A nanobody against a Methanoregula I42 family protease inhibitor

The target, a protease inhibitor I42 family protein from Methanoregula: MPGIRYSLGENDSGKTIILGKGDIVEINLRWIPGLGFHWVIPVSGCGLELVNAGTFSDGGDFWNNTGHYRVRYRAVSPGTSIIDGKFILSHEGKGDLGFNLTVIVK

The starting binder, a nanobody (VHH): QVQLVETGGGLVQPGGSLRLSCTASGFTFSNSVMTWYRQAPGKQRELVAVILPKTRVTNYTDSVRGRFTISRDNTKNMVYLQMNSLKPEDTAVYYCNVLSSDSWGQGTQVTVSS

In silico complex, binder last:
């Protein structure tokens, strides 16, 4: 995908990154098909625009335990954004897997 | 590399109980989402239960809710499935796994027959 500056996974949680206008950050997260768990990813601050989000499976179908959730943001104006995602059960808001990232757009 | 060993299956009458055990290695167990799947003959493998690593929040497929309980012991790298009120429809090979792994153990056979 043109413009991807960073492609990050869960091991990159807690980092601060710097983007220029037009750069894209891609975040790849664990995902379980079914059973009511999903990622909720609030973004606070300014400077990022959601490009896309969705699930995908690399090398198999989701019943083979290999699905991932991927989200992409584009830097559109200078500012600082905080991405603070949680993997939660929909009806209860409970979970213990998280991903956070600080994004500085110049 | 991920290794998974399932035990505790067997032949049981309807209404009976079994406790399955899973020994896991090759990954950081205490930070991992653990799952149980099952596969009946001629069917696709289906997700049965999930447990989160720290809060131990769980969920189950509807057909087993209230009858099965997933649990974990992070000090022993073990995951369990307590199966109560078993029905013939629960007959399957049961597999544990860590989320995002495509490695599978041999599984353990559960047969519920009158």
């Amino acid at each position: 995908m043109p413009g991807i500056r960073y492609s990050l996974g869960e091991n990159d949680s807690g980092k601060t990154i710097i983007l220029g206008k037009g750069d894209i950050v891609e975040i790849n997260l664990r995902w379980i098909p079914g059973l009511g768990f999903h990622w909720v990813i609030p973004v606070s601050g300014c400077g990022l625009e959601l490009v896309n989000a969705g699930t995908f499976s690399d090398g198999g179908d989701f019943w083979n335990n290999t699905g991932h959730y991927r989200v992409r943001y584009r830097a559109v104006s200078p500012g600082t954004s905080i991405i603070d995602g949680k993997f939660i059960l929909s009806h209860e808001g409970k979970g213990d897997l998280g991903f956070n990232l600080t994004v500085i757009v110049k | 590399q991920v290794q998974l060993v399932e035990t505790g299956g067997g032949l049981v009458q309807p209404g009976g109980s079994l406790r399955l055990s899973c020994t896991a290695s090759g990954f950081t167990f205490s930070n991992s989402v653990m799952t149980w799947y099952r596969q009946a003959p001629g069917k696709q493998r289906e997700l049965v239960a999930v447990i989160l690593p720290k809060t131990r929040v769980t969920n189950y497929t509807d057909s087993v809710r209230g009858r099965f309980t997933i649990s974990r012991d992070n000090t022993k790298n073990m995951v369990y499935l307590q199966m109560n009120s078993l029905k013939p429809e629960d007959t399957a090979v049961y597999y544990c796994n860590v989320l995002s792994s495509d490695s599978w153990g041999q599984g353990t056979q559960v047969t519920v027959s009158s």

The site includes a hydrophobic patch formed by target Ile32, Leu35, Phe37, Phe87, Leu89 and Leu97, along with polar groups from Arg30, Asn65 and Asp96. The starting binder's CDR2 covers target Phe37 and the Asp96 loop. Its CDR3 lies against target Arg30, Trp31 and Ile32 and hydrogen-bonds to Asn65, which binder framework residues Tyr37 and Trp104 also contact. Numbering is sequential along each chain and follows no antibody scheme.

All structures and binding outcomes here are computed, not measured. Each candidate is built on and compared with the reference, the best design up to that point.

The first candidate combines P53Y in CDR2 with S100G in CDR3. Binder Pro53 rests on target Asp96 and Leu97, and Ser100 shares a backbone hydrogen bond with target Asn65. Predicted binding is improved, and both substitutions enter the reference. The new Tyr53 only grazes Asp96, while Gly100 keeps the Asn65 bond. Binder Leu99 gains a backbone hydrogen bond to target Arg30, and binder Arg45 bonds to the backbone of target Trp63, though binder Thr55 loses its side-chain bond to Asp96. Glycine may let CDR3 settle against Arg30, but this pair cannot separate the two effects.

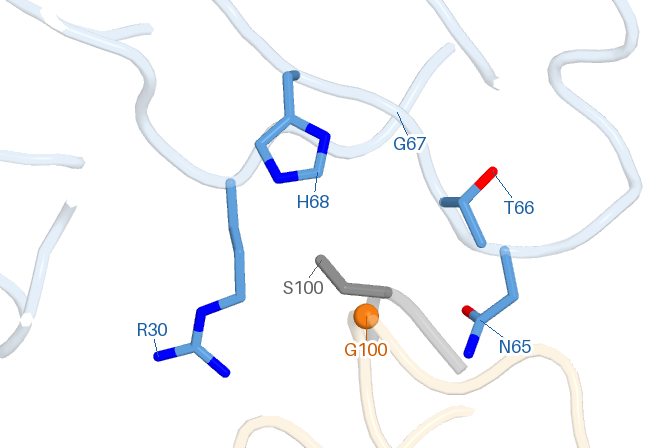
S100G beside target Arg30 and Asn65, with the old side chain gray, the new residue orange and target residues blue. These views use one predicted model apiece and draw its polar contacts as dashes; the text follows the consensus of the predictions, so the two can differ.

Next come Y53W and S101H. Binder Tyr53 brushes target Asp96, and the backbone of Ser101, in CDR3, bonds to target Asn65. Computed binding goes down, so the reference stays. Trp53 and His101 reproduce the old contacts, while the bond from binder Arg45 to target Trp63 disappears. The contacts at the substituted positions do not explain the decline.

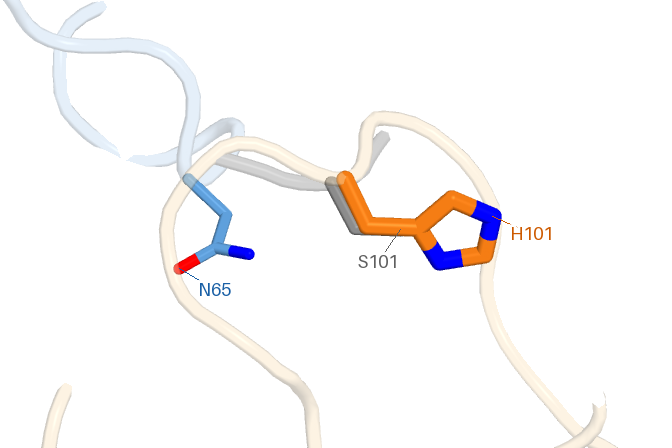
S101H next to target Asn65.

T55S is paired with G100S. In CDR2, Thr55 leans on target Asp96 and bonds to it through the backbone; binder Gly100 has its backbone bond with target Asn65. This candidate is inferior by the score. Ser55 and binder Tyr53 gain hydrogen bonds to Asp96, and Ser100 now presses on target Arg30, but contacts with target Trp63, Leu89 and Asn65 are lost elsewhere. The added bonds apparently do not repay those losses or the possible cost of a side chain at position 100.

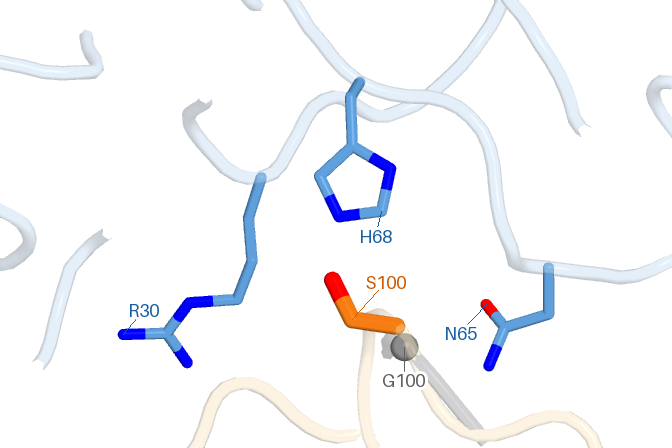
G100S with target Arg30, Asn65 and His68.

Another candidate carries L52I and G100M. Leu52, in CDR2, sits against target Phe37 and Gly95, while binder Gly100 meets target Asn65 backbone to backbone. Predicted binding is much weaker. Ile52 keeps Phe37 and trades Gly95 for target Leu97. Met100 lies against target Arg30 and His68, and binder Leu99 loses its backbone bond to Arg30. Crowding at the arginine is a plausible cause, although the branching of isoleucine could also matter.

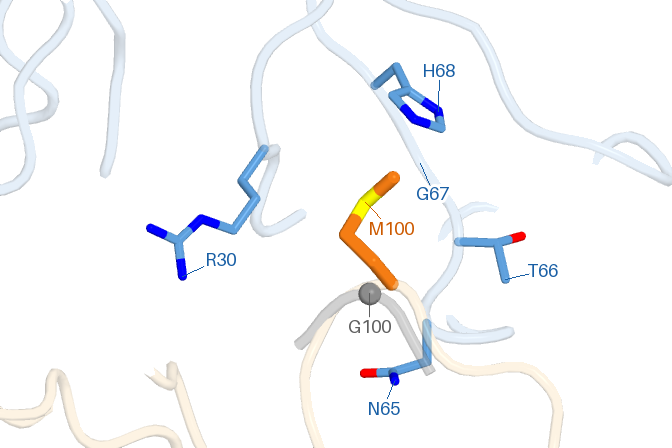
G100M among target Arg30, Asn65 and His68.

V33Q and L52F alter CDR1 and CDR2 together. Binder Val33 just reaches target Leu97, and Leu52 contacts target Phe37 and Gly95. The pair reduces predicted binding. Gln33 makes fuller contact with Leu97, and Phe52 meets target Phe37, Phe87 and Asp96, yet the binder loses contacts with target Trp63 and Lys94. The larger side chains may gain local packing by displacing other parts of the interface.

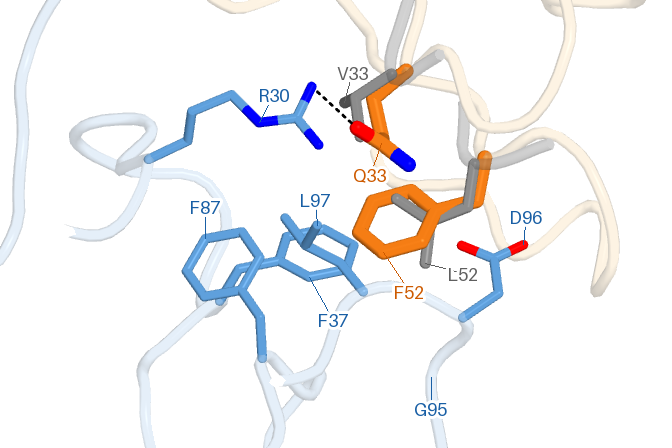
L52F and V33Q near target Phe37, Phe87, Asp96 and Leu97.

L52Y and S101Y put tyrosines in place of the leucine facing target Phe37 and Gly95 and the serine whose backbone bonds to target Asn65. Computed binding drops sharply. The complex cannot be modelled reliably, so there are no new contacts to interpret. A rigid ring may fit poorly at position 52, as the phenylalanine candidate also suggests, but either substitution could be responsible.

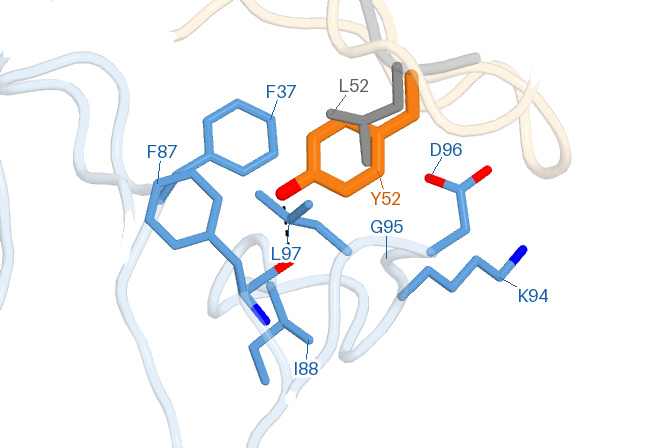
L52Y with target Phe37, Phe87, Gly95 and Asp96.

L99Q is a single substitution in CDR3, where Leu99 lies against target Arg30 and Ile32 and bonds to Arg30 through its backbone. By the score, the candidate is far inferior. Gln99 still touches both residues and hydrogen-bonds to the backbones of target Trp31 and Gly67. However, the Arg30 bond is gone, as are contacts with target Trp63 and Asn64 elsewhere. The position seems to favor a nonpolar side chain: burying an amide strips away its water, a cost that new hydrogen bonds need not recover.

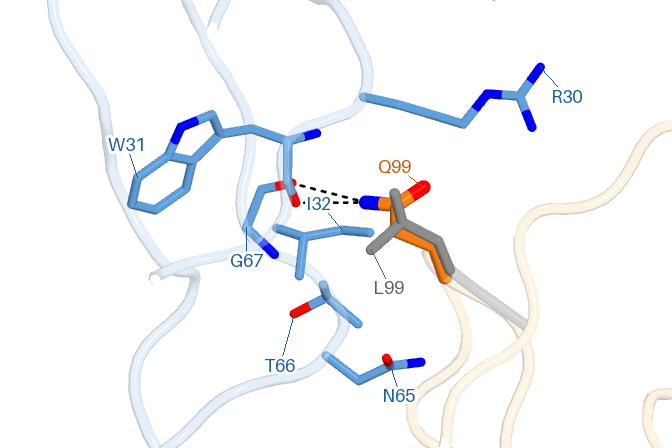
L99Q among target Arg30, Trp31, Ile32 and Gly67.

V50T comes with V98D. Val50, in CDR2, nestles among target Ile32, Leu35 and Phe37, and Val98, in CDR3, offers a backbone hydrogen bond to target Asn65. Predicted binding is greatly reduced, and no dependable bound arrangement emerges. Threonine brings a hydroxyl to a hydrophobic patch, and aspartate adds a charge to the segment that holds Asn65. Either could be disruptive.

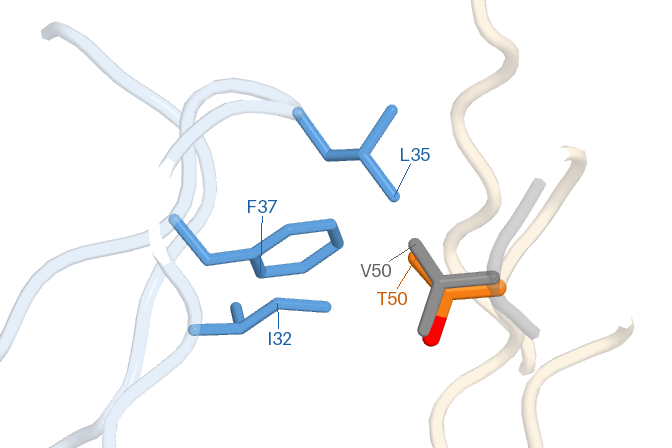
V50T facing target Ile32, Leu35 and Phe37.

L52M and L99M exchange two binder leucines for methionine. Leu52 touches target Phe37 and Gly95, and Leu99 touches target Arg30 and Ile32. Computed binding goes up, and this candidate becomes the reference. Met99 keeps the leucine's contacts, including the backbone bond to Arg30, and extends to target Trp31, Phe87 and Leu97. Met52 adds target Asp96, to which binder Tyr53 now hydrogen-bonds, while some contact with target Trp63 is lost. Flexible, unbranched nonpolar chains probably follow this surface more closely, though the share due to each is unknown.

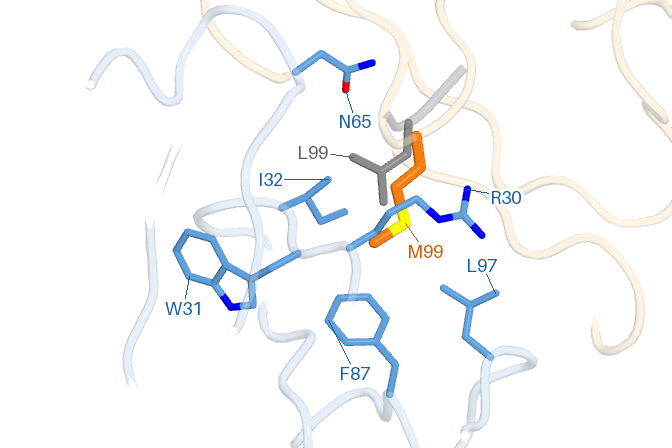
L99M with target Arg30, Trp31, Ile32, Phe87 and Leu97.

G100T changes only the binder glycine whose backbone pairs with target Asn65. The result is far weaker predicted binding. Thr100 preserves that pairing but pushes against target Arg30, and binder Met99 loses its backbone bond to the arginine. This repeats the pattern seen with Met100, now without a second substitution. It suggests that a side chain here crowds Arg30 or restricts a backbone shape that glycine adopts easily.

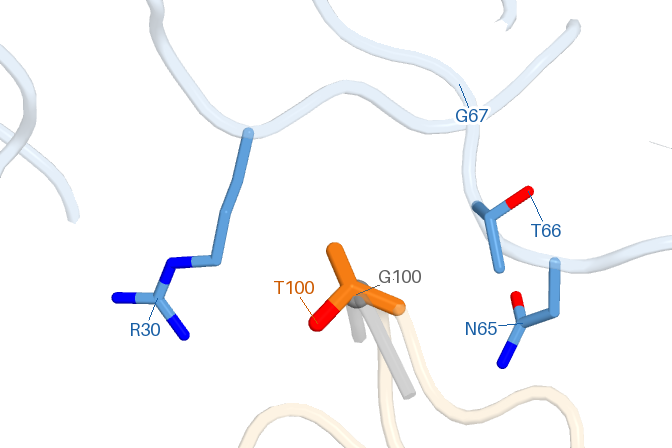
G100T beside target Arg30 and Asn65.

N97D and G100S both fall in CDR3, where Asn97 rests on target Asn65 and Gly100 bonds to its backbone. Computed binding falls steeply. Asp97 has no lasting contact with the target, and Ser100 loses the Asn65 bond, merely skimming target Glu10 and Arg30. CDR2 also gives up some contact with target Asp96. A loosened hold on Asn65 is a likely cause, and the new charge may compound the loss of glycine.

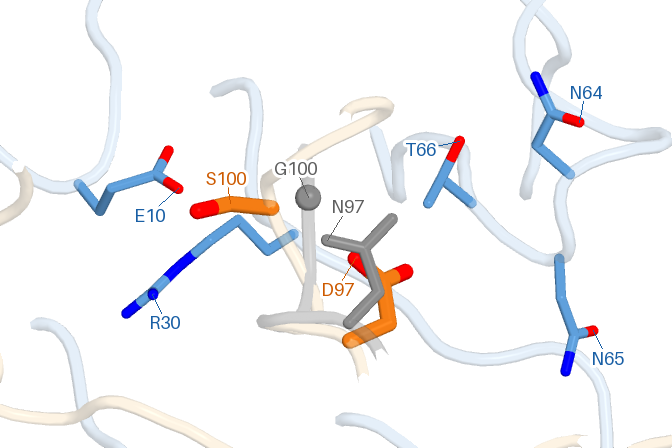
G100S and N97D near target Glu10, Arg30 and Asn65.

N59V replaces a CDR2 asparagine that hydrogen-bonds to the backbone of target Leu35 and touches target Leu89. Predicted binding is reduced. Val59 makes nonpolar contact with target Leu35, Phe37 and Leu89 but cannot form the bond. Binder Val50 also loses contact with target Leu35, and binder Trp104 with target Asn64. Even beside a hydrophobic patch, a well-placed hydrogen bond appears to be worth more than extra packing.

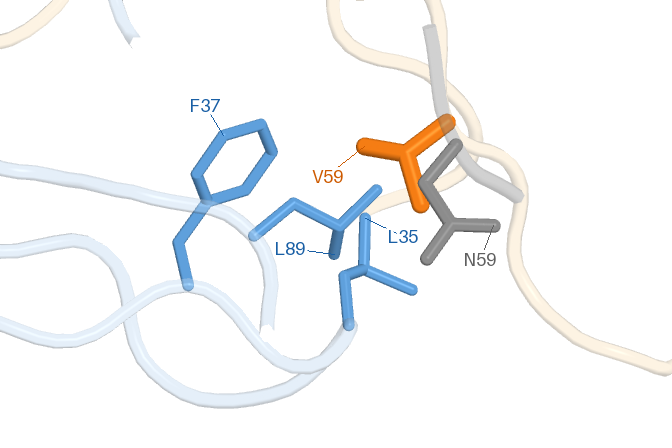
N59V with target Leu35, Phe37 and Leu89.

M99D and D102H are tried together in CDR3. Met99 spans target Arg30, Trp31, Ile32, Phe87 and Leu97, whereas binder Asp102 only skirts target Asn64 and Thr66. The candidate proves greatly inferior by the score. Asp99 forms a salt bridge with Arg30 but abandons the hydrophobic contacts and the backbone bond. His102 meets target Asp61, and binder Tyr37 lets go of target Asn65. Together with L99Q, this suggests that polar pairing cannot replace nonpolar packing at position 99, although His102 may contribute.

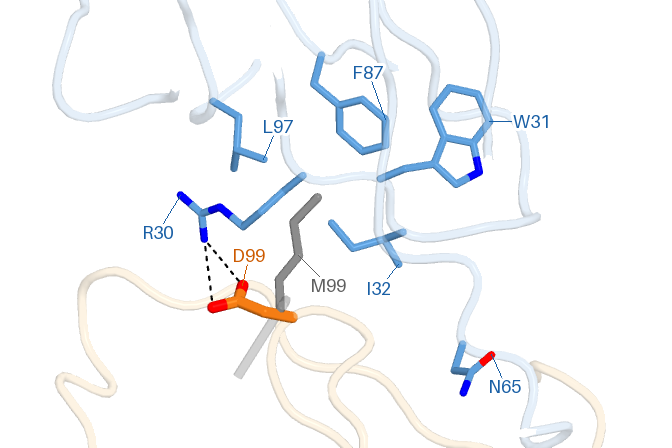
M99D among target Arg30, Trp31, Ile32, Phe87 and Leu97.

T35L changes a CDR1 threonine in marginal contact with target Asn65. Predicted binding is stronger, and the substitution joins the reference. The binder's new Leu35 reaches target Ile32, with no other contacts changing. The larger nonpolar side chain probably fills space beside Ile32 and extends the hydrophobic interface.

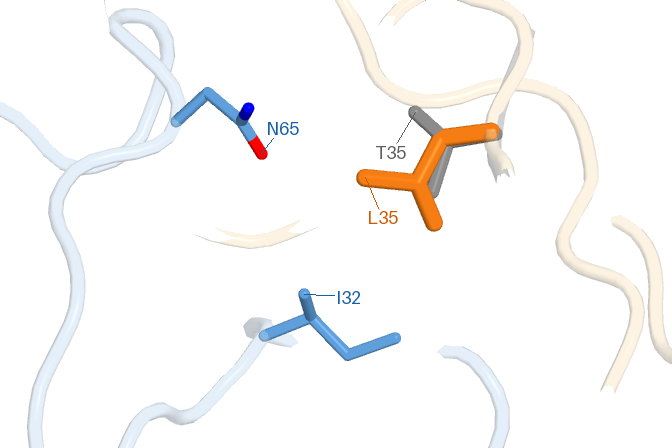
T35L near target Ile32 and Asn65.

Y53G is combined with M99L. Binder Tyr53 lies against target Asp96 and hydrogen-bonds to it, and Met99 stretches from target Arg30 across the hydrophobic patch. Computed binding declines. Gly53 retains only the bond from its own backbone, and Leu99 falls short of target Trp31, Phe87 and Leu97. Binder Leu35, Leu47 and Val50 all lose contact with target Ile32. Thinner packing is the likely reason, and it may stem from either substitution.

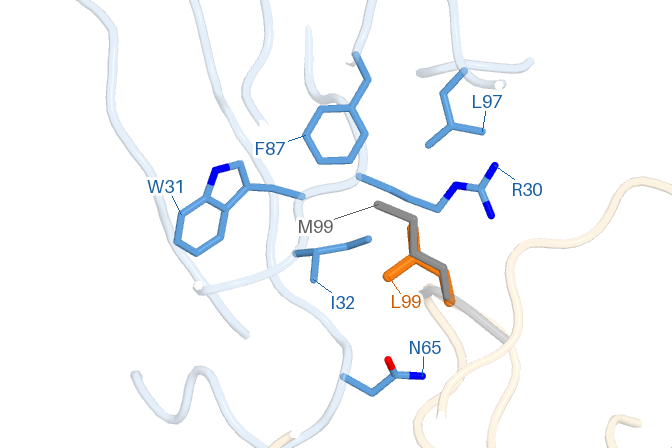
M99L with target Arg30, Trp31, Ile32, Phe87 and Leu97.

Y53F and R56N both lie in CDR2 by target Asp96. The Tyr53 side chain bonds to that residue's backbone, while Arg56 hardly reaches it. Predicted binding is essentially unchanged, and the reference is kept. Phe53 loses the side-chain bond but retains the packing and its own backbone bond, and Asn56 remains peripheral. Unless the effects cancel, neither the hydroxyl nor the arginine's charge seems to add much.

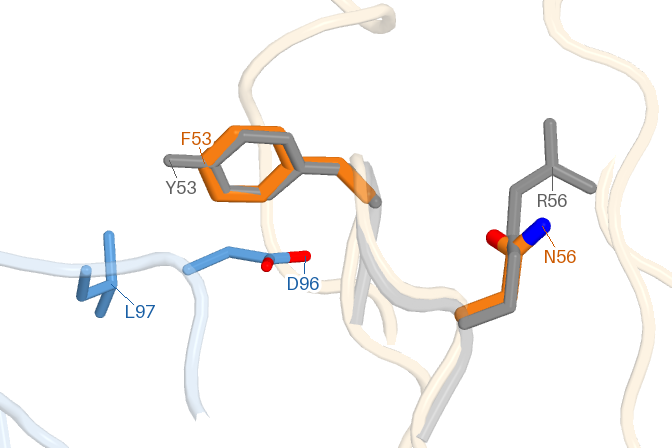
Y53F and R56N beside target Asp96 and Leu97.

N97I replaces the CDR3 asparagine that, in this reference, lightly touches target Asn65. Computed binding stays about level, so the substitution is not carried forward. Ile97 makes closer contact with Asn65 to no evident benefit, which suggests that the binder's amide here is dispensable.

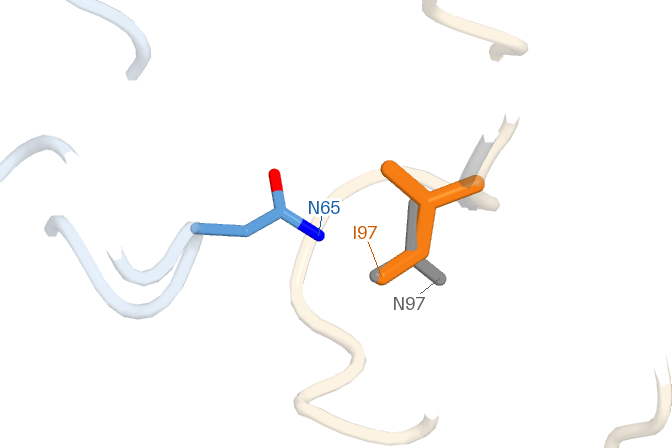
N97I next to target Asn65.

The best design overall carries T35L, L52M, P53Y, L99M and S100G. Its predicted binding is far stronger than that of the start, and its interface is modelled with confidence. Its sequence: QVQLVETGGGLVQPGGSLRLSCTASGFTFSNSVMLWYRQAPGKQRELVAVIMYKTRVTNYTDSVRGRFTISRDNTKNMVYLQMNSLKPEDTAVYYCNVMGSDSWGQGTQVTVSS

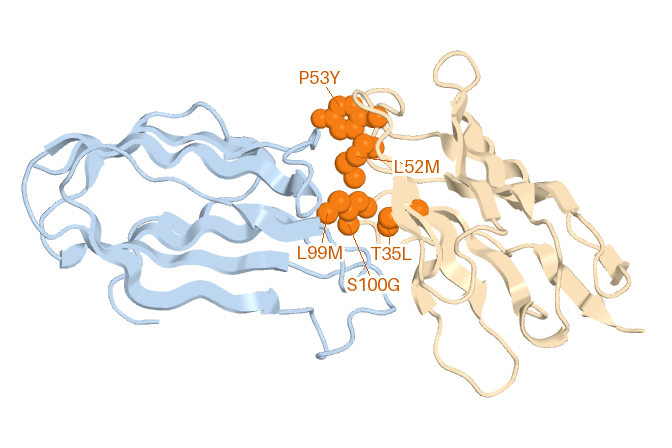
The final complex, with the target pale blue, the binder pale orange and the side chains that differ from the start as orange spheres.

The predictions favor a binder that covers the target's hydrophobic patch with aliphatic side chains. These are leucine at binder position 35 against target Ile32, valine at 50 against target Ile32, Leu35 and Phe37, and flexible methionines at 52 and 99, whose benefit is seen as a pair. Around this core, they favor hydrogen bonds that largely involve backbone: binder 53 to 55 with target Asp96, binder 99 with target Arg30, and binder 98, 100 and 101 with target Asn65, supported by the unvaried framework residues Tyr37 and Trp104. Glycine is preferred at binder position 100 and asparagine at 59. Position 53 appears to accept tyrosine or phenylalanine, and 97 asparagine or isoleucine.

The predictions argue most clearly against a side chain at binder position 100, a polar or charged residue at 99, and loss of the hydrogen bond at 59. Isoleucine or aromatic rings at 52, threonine at 50 and aspartate at 97 or 98 also look unfavorable, though each is seen only alongside another substitution.